# A nanobody against a BrnT family toxin

The starting design is a 115-residue nanobody (VHH) modelled in complex with a bacterial toxin of the BrnT family. Every structure here, and every verdict on whether a mutation strengthens or weakens binding, comes from computation rather than measurement.

Target sequence: MAASFDWNPDKNRQLAEERGVTFERVVSSIERGGIVDVLEHPDQERCPGQMIYVVDIGQYLHLVPFVTTPDGTRFLKTIIPSRKAMRDYRRRP

Starting design: EVQLVESGGGLVQAGESLRLSCAASGSLSRIIAIGWYRQPPGKQREGVAAITPSGTPIYAESVKGRFAISKANAKNTVYLQMNSLRPEDTAVYYCKVQIALRDYWGQGTQVTVSS

In silico complex, binder last:
């Protein structure tokens, strides 16, 4: 079964106003095959089970932290452009 | 496509142990978690335990200290060791694999704990 996505609408509006990016655009990229990786949150002691999509949006990689609700919905928390992800996943030899 | 094969269920007496296993195969890249859910008779399905790719376990409060989840990365197999079983643990137990864009469920295995 394909994943469902949800988010805080106030956060989505804030991201749109401050950064020009929305969770709808994230979902569109994910559904078009724009996931580069799925990572665990680095501090599993404080954030057990929290995961991060690495997503290509406009040819730049973003980290999208999320949790999964009991029904399988991925609740997206924010959208962070990542220079480190660009180095790690778009590095040239 | 992901296939899940569950095993290890059965009928036991209270205080005894069972070990469930879930072997996952197919397209297993980008795993978020593998875990166990259960559906007691006449009740909604509830989470029991899950494990992340790095091996971090997560437990429901009702099973902490009695159940232990583990995995063998080379086999993509997840085990649920269920100790000190109680009649309230009676349920159909389901394996679930979360992958980046999809969830996959096993068919379930019955665990019955009698007094």

Numbering runs sequentially along each chain, without an antibody scheme, and all mutations are in the binder. In CDR1, Arg30 hydrogen-bonds to the backbone of target Ile35 and Val36, while Ile32 rests on target Met51 and Phe66. In CDR2, Thr52, Pro53 and Ser54 gather around target Glu40, and Thr56 and Ile58 meet the target loop residues Gln44 and Pro48. CDR3 hydrogen-bonds through its backbone to target Ala3, Tyr53 and Arg74. Its Leu101 lies against target Ile30 and Ile35, and its Asp103 forms a salt bridge with target Arg74.

Each step alters the reference, meaning the best design so far, and is compared with it.

Step 1. I58L and L101I together are expected to help, and the variant becomes the reference. In CDR2, Leu58 keeps the contact with target Pro48 and adds Gly49. In CDR3, Ile101 retains the backbone bond to target Ala3 and the contact with Ile30, but trades Ile35 for Phe5 and Tyr53. Binder Gln98 loses target Thr68. Both mutations only move a hydrocarbon branch, which suggests a gain in fit, though neither can be credited separately.

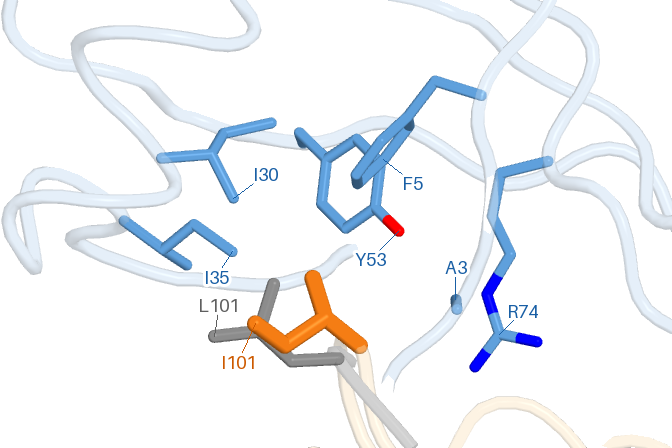
L101I near target Ala3, Phe5, Ile30 and Tyr53, with the old side chain gray, the new one orange and target residues blue. These views use one predicted model apiece and draw its polar contacts as dashes; the text follows the consensus of the predictions, so the two can differ.

Step 2. L58Y is expected to hurt, so leucine stays. Leu58 touches both Pro48 and Gly49 of the target, whereas tyrosine meets only Gly49, and binder Ile101 also loses target Tyr53. A flat, rigid ring probably follows this loop less well than a branched aliphatic chain.

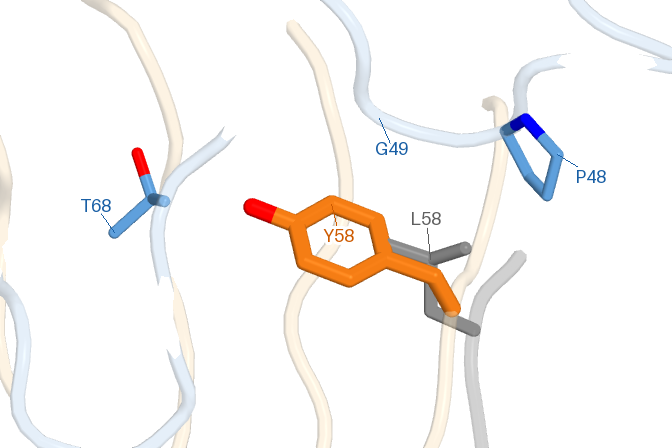
L58Y beside target Pro48, Gly49 and Thr68.

Step 3. The pair S54R and R102N is expected to hurt and is dropped. Ser54 hydrogen-bonds to target Glu40 through both backbone and hydroxyl; arginine merely lies against it, despite the opposite charges. Asn102 gives up the marginal contacts of Arg102 with target Met1 and Arg74. The lost hydrogen bonds seem the likelier cost.

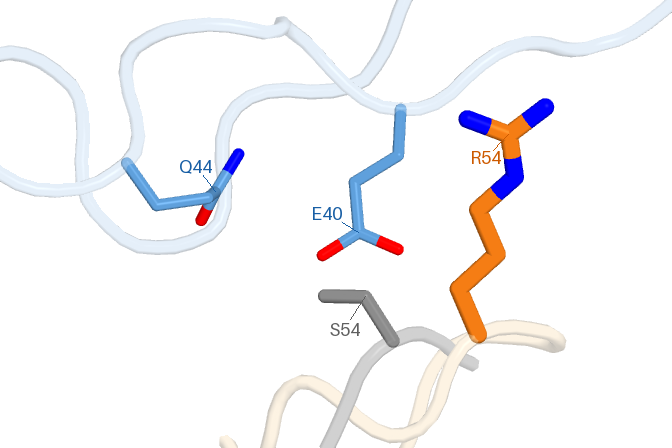
S54R with target Glu40 and Gln44.

Step 4. Combining S54D with I101R is expected to hurt severely, and the reference stands. The variant cannot be placed reliably on the target, so only the old contacts offer clues. Aspartate would bring a negative charge next to target Glu40, and arginine a positive one among target Phe5, Ile30 and Tyr53. Either could be disruptive.

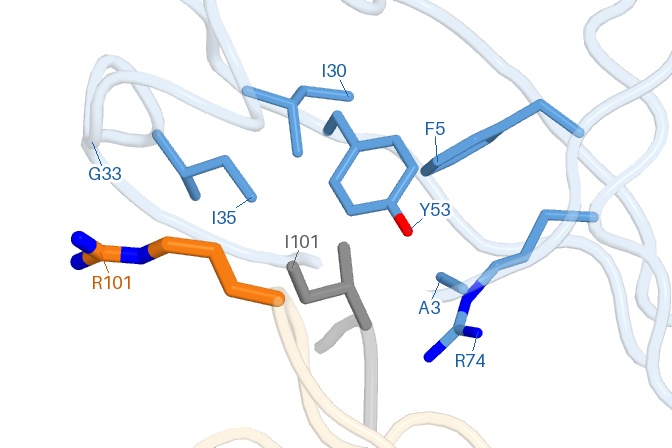
I101R among target Phe5, Ile30, Ile35 and Tyr53.

Step 5. R30G with I101K is expected to hurt, and neither is kept. Glycine removes the CDR1 side chain that bonded to the backbone of target Ile35 and Val36. Lys101 still bonds to target Ala3 and finds a hydrogen bond to the backbone of Ile30, but leaves Phe5 and Tyr53. New contacts elsewhere, with target Thr68 and Pro70, apparently do not cover these losses.

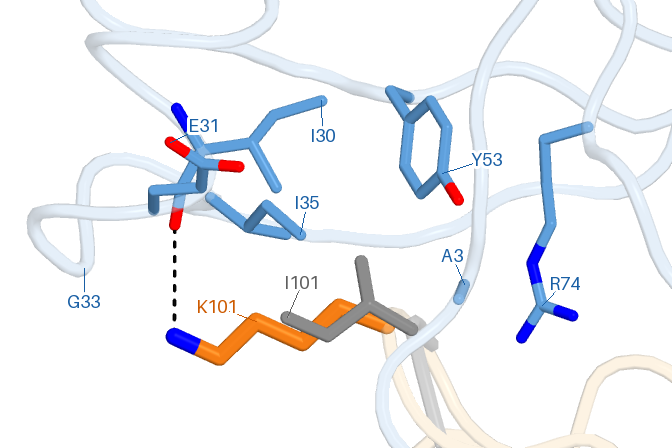
I101K near target Ala3, Ile30, Ile35 and Tyr53.

Step 6. On its own, P53I is expected to hurt badly, so proline remains. Binder Pro53 sits against target Glu40, between two residues that hydrogen-bond to it. With isoleucine, no dependable binding geometry emerges. Proline's ring may hold CDR2 in the shape these bonds require, although there are no new contacts to confirm this.

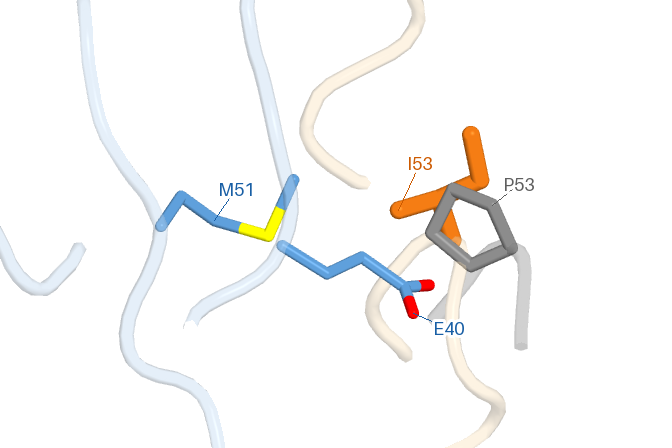
P53I next to target Glu40 and Met51.

Step 7. S54G and I101A are jointly expected to help, and both enter the reference. Gly54 loses the hydroxyl bond to target Glu40 but keeps the backbone one. Ala101 likewise keeps its backbone bond to target Ala3 while withdrawing from Phe5, Ile30 and Tyr53. Binder Arg30 gains contact with target Asp37, but the contacts hardly explain the improvement. They do suggest that the backbone bonds can serve without the old side chains.

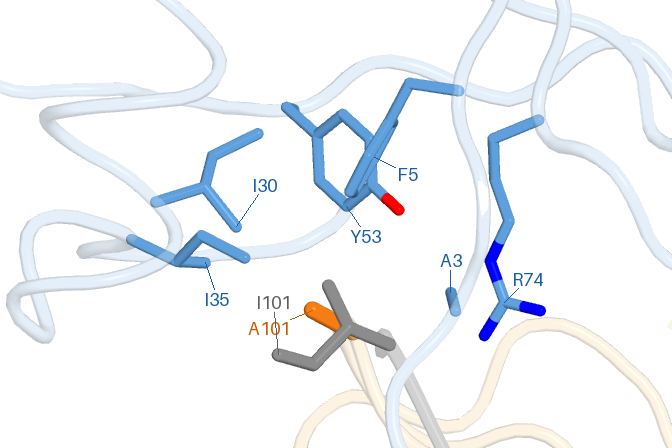
I101A with target Ala3, Phe5, Ile30 and Tyr53.

Step 8. A100G plus A101L is expected to hurt greatly and is discarded. Of the two backbone bonds made by Ala100, glycine retains the one to target Arg74 and loses the one to Tyr53. Leu101 reaches target Ile30 and Ile35, but its bond to Ala3 disappears. Since leucine made that bond in the starting design, a plausible reading is that glycine loosens CDR3 and lets it shift.

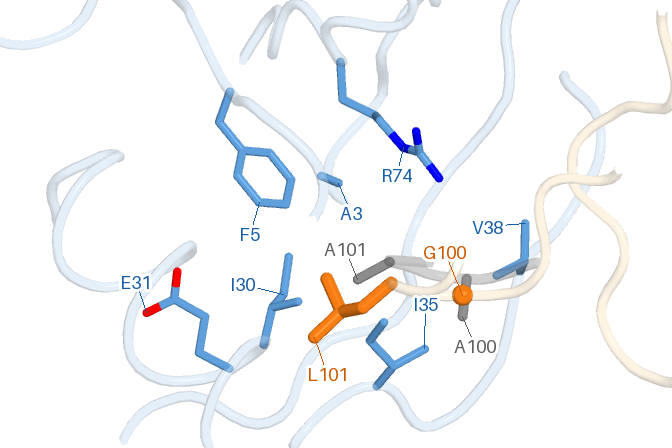
A100G and A101L near target Ala3, Ile30, Ile35 and Arg74.

Step 9. Together, R30K and L58P are expected to hurt severely, leaving the reference unchanged. Lys30 forms a salt bridge with target Asp37 in place of arginine's bond to the Ile35 backbone and its packing nearby. Pro58 loses target Pro48 and Gly49, and CDR2 also loses hydrogen bonds to target Glu40 and Gln44. Such widespread change suggests that proline distorts this segment, though the pair does not isolate it.

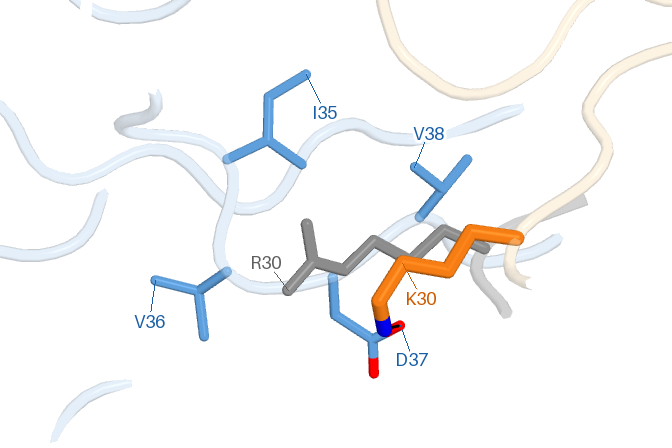
R30K beside target Ile35, Val36, Asp37 and Val38.

Step 10. A100L with A101V is expected to hurt and is not retained. The backbone bonds of both alanines survive, while Leu100 adds contact with target Val38 and Val101 with target Phe5 and Tyr53. Binder Arg30 also gains a salt bridge to target Asp37. These contacts do not account for the decline; crowding around CDR3 is one possibility.

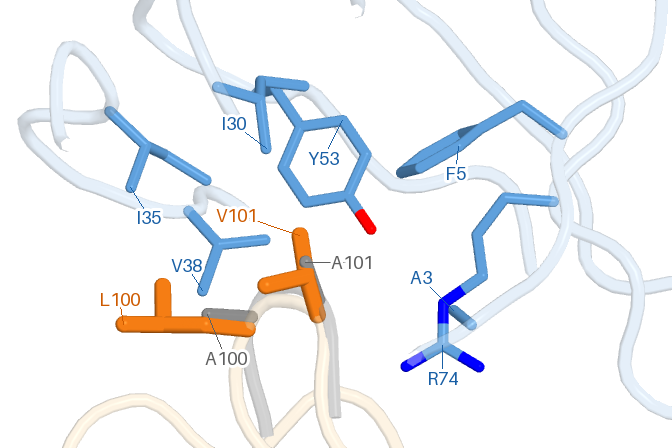
A100L and A101V among target Phe5, Val38, Tyr53 and Arg74.

Step 11. The mutations P53R and A100M are expected to hurt, and both are set aside. Where Pro53 only grazed target Glu40 and Met51, Arg53 bonds to the backbone of target Val38. Met100 keeps alanine's backbone bonds and extends to target Ile35 and Val38, while binder Arg30 loses its contact with Val38. The longer side chains may be competing for the same stretch of strand.

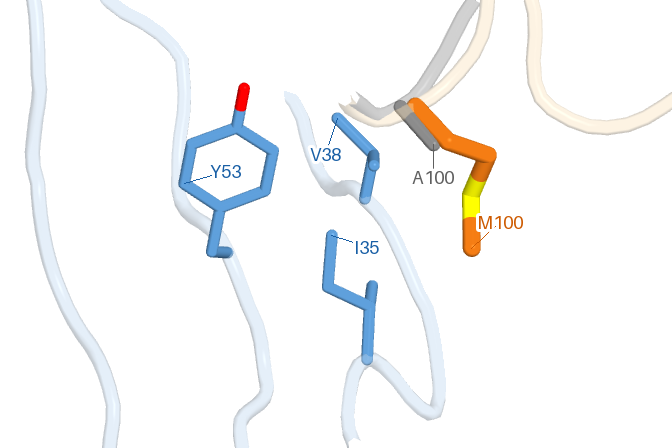
A100M with target Ile35, Val38 and Tyr53.

Step 12. R30K alone is expected to help and joins the reference. Like arginine, lysine bonds to the backbone of target Ile35 and lies along Asp37 and Val38, though it no longer packs against Ile35. The contacts show no clear source for the gain; a slimmer cation may simply fit more easily. This result points to L58P, alone or in combination, as the trouble in step 9.

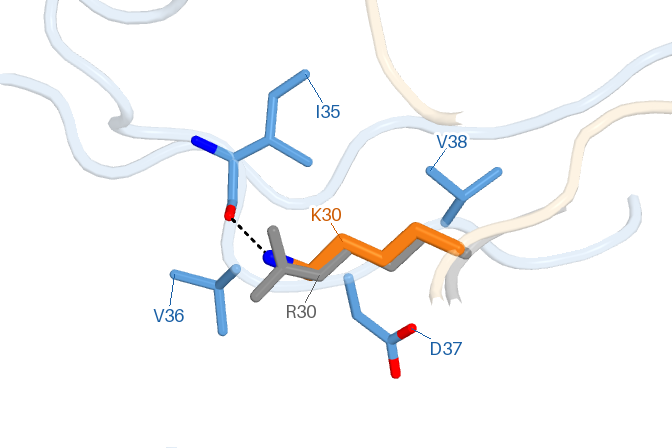
R30K along target Ile35, Asp37 and Val38.

Step 13. A101Y is expected to hurt badly, and alanine is kept. Tyrosine preserves the backbone bond to target Ala3 and adds contacts with Ile30 and Ile35. However, binder Arg102 loses its backbone bond to target Arg74, and binder Thr52 its packing against target Glu40. The ring is probably too bulky to enter this site without displacing its neighbors.

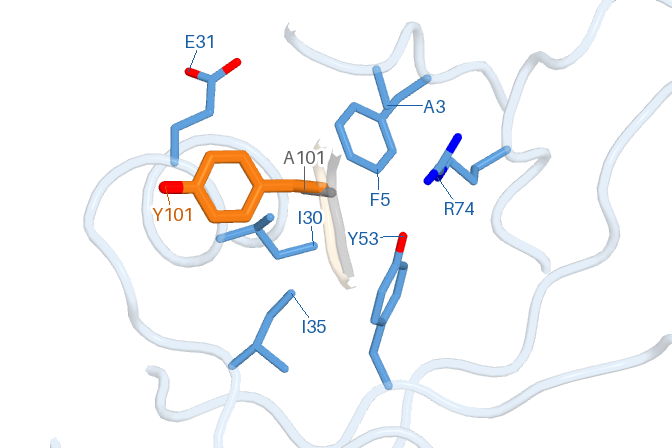
A101Y near target Ala3, Ile30, Ile35 and Arg74.

Step 14. The single mutation A100V is expected to hurt, so the reference holds. Valine maintains the backbone bonds to target Tyr53 and Arg74 and newly touches Ile35, but binder Lys30 loses its hydrogen bond to that same residue. Extra bulk in CDR3 thus appears to come at the expense of CDR1.

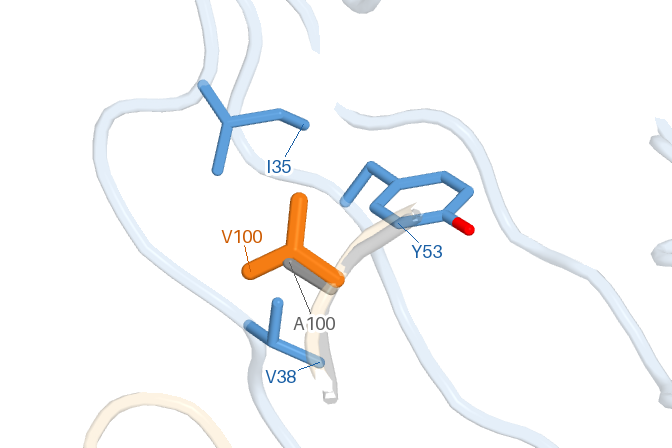
A100V beside target Ile35, Val38 and Tyr53.

Step 15. Pairing T56N with A100L is expected to hurt greatly, and neither carries forward. Asn56 still bonds to target Gln44 but lacks threonine's contact with Pro48. Leu100 touches target Ile35, and binder Lys30 again loses its bond there, forming a salt bridge with target Asp37 instead. The binder's framework residue Tyr37 also loses its bond to the backbone of target Pro70. Both mutations may contribute.

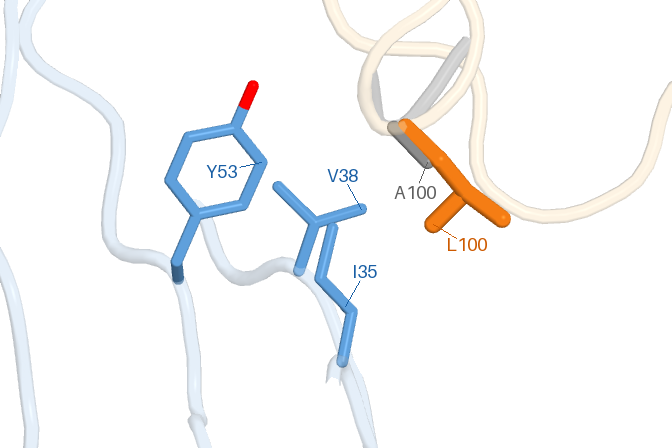
A100L next to target Ile35, Val38 and Tyr53.

Step 16. T56S and I99P are expected to hurt severely and are dropped. No trustworthy model of the complex results. Serine lacks the methyl group that may help Thr56 fit against target Gln44 and Pro48. Ile99 only brushes target Arg74, but proline there would remove an amide hydrogen and constrain a loop that binds largely through its backbone. Neither explanation is tested separately.

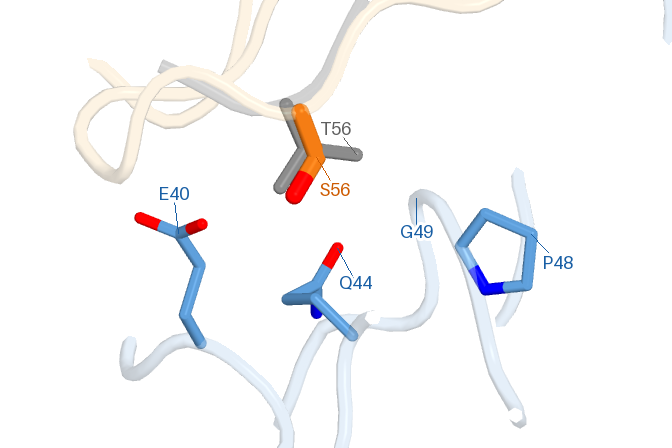
T56S, overlaid on the earlier design's pose, with target Glu40, Gln44, Pro48 and Gly49.

Step 17. A101N with R102W is expected to help, and the variant becomes the reference. Asn101 keeps the backbone bond to target Ala3 and adds contacts with Phe5, Ile30 and Ile35. Trp102 retains arginine's contact with target Met1 and its backbone bond to Arg74, and also covers Ala2. The pair seems to add packing without sacrificing hydrogen bonds, although the share of each mutation is unknown.

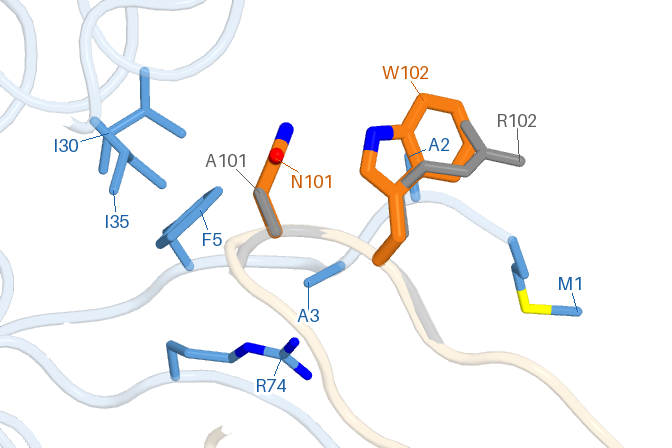
A101N and R102W among target Met1, Ala2, Phe5, Ile30 and Ile35.

Step 18. L58A is expected to hurt, so leucine is retained. Alanine makes no lasting contact with target Pro48 or Gly49. Binder Thr56 also parts from target Gln44, and binder Tyr37 loses its bond to target Pro70. Leucine therefore appears to steady other parts of the interface as well as supplying its own packing.

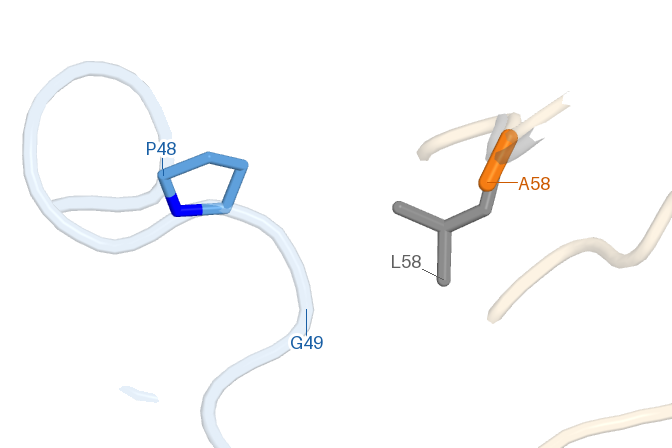
L58A with target Pro48 and Gly49.

The best design overall is the reference from step 17. It differs from the start by R30K, S54G, I58L, L101N and R102W, is predicted to bind far better, and has a confidently modelled interface.

Final design: EVQLVESGGGLVQAGESLRLSCAASGSLSKIIAIGWYRQPPGKQREGVAAITPGGTPLYAESVKGRFAISKANAKNTVYLQMNSLRPEDTAVYYCKVQIANWDYWGQGTQVTVSS

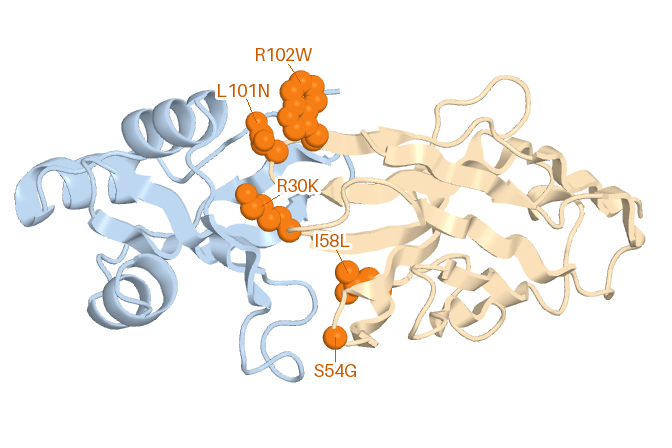
The whole final complex, with the target pale blue, the binder pale orange and the side chains that differ from the start as orange spheres.

Against this target, the predictions favor a CDR3 whose backbone bonds to target Met1, Ala3, Tyr53 and Arg74, supported by the salt bridge from binder Asp103. Position 100 does best as alanine: every variant with a smaller or larger residue fares worse, though only valine is tested alone. At 101, alanine, isoleucine and asparagine all appear in improved designs, with the best result from asparagine beside a tryptophan at 102. Tyrosine at 101 is disfavored, as are the combinations that put a positive charge there.

In CDR1, the predictions prefer lysine at 30, bonded to the backbone of target Ile35, while binder Ile32 covers target Phe66. In CDR2, they favor Thr52, Pro53 and a small, uncharged residue at 54 around target Glu40, with Thr56 and an aliphatic Leu58 along the target loop from Gln44 to Gly49. They argue against replacing binder Pro53, and against the combinations that add charge at 54 or proline at 58 or 99. Throughout, added bulk is a poor trade when it costs a backbone hydrogen bond, and more contact does not by itself mean stronger predicted binding.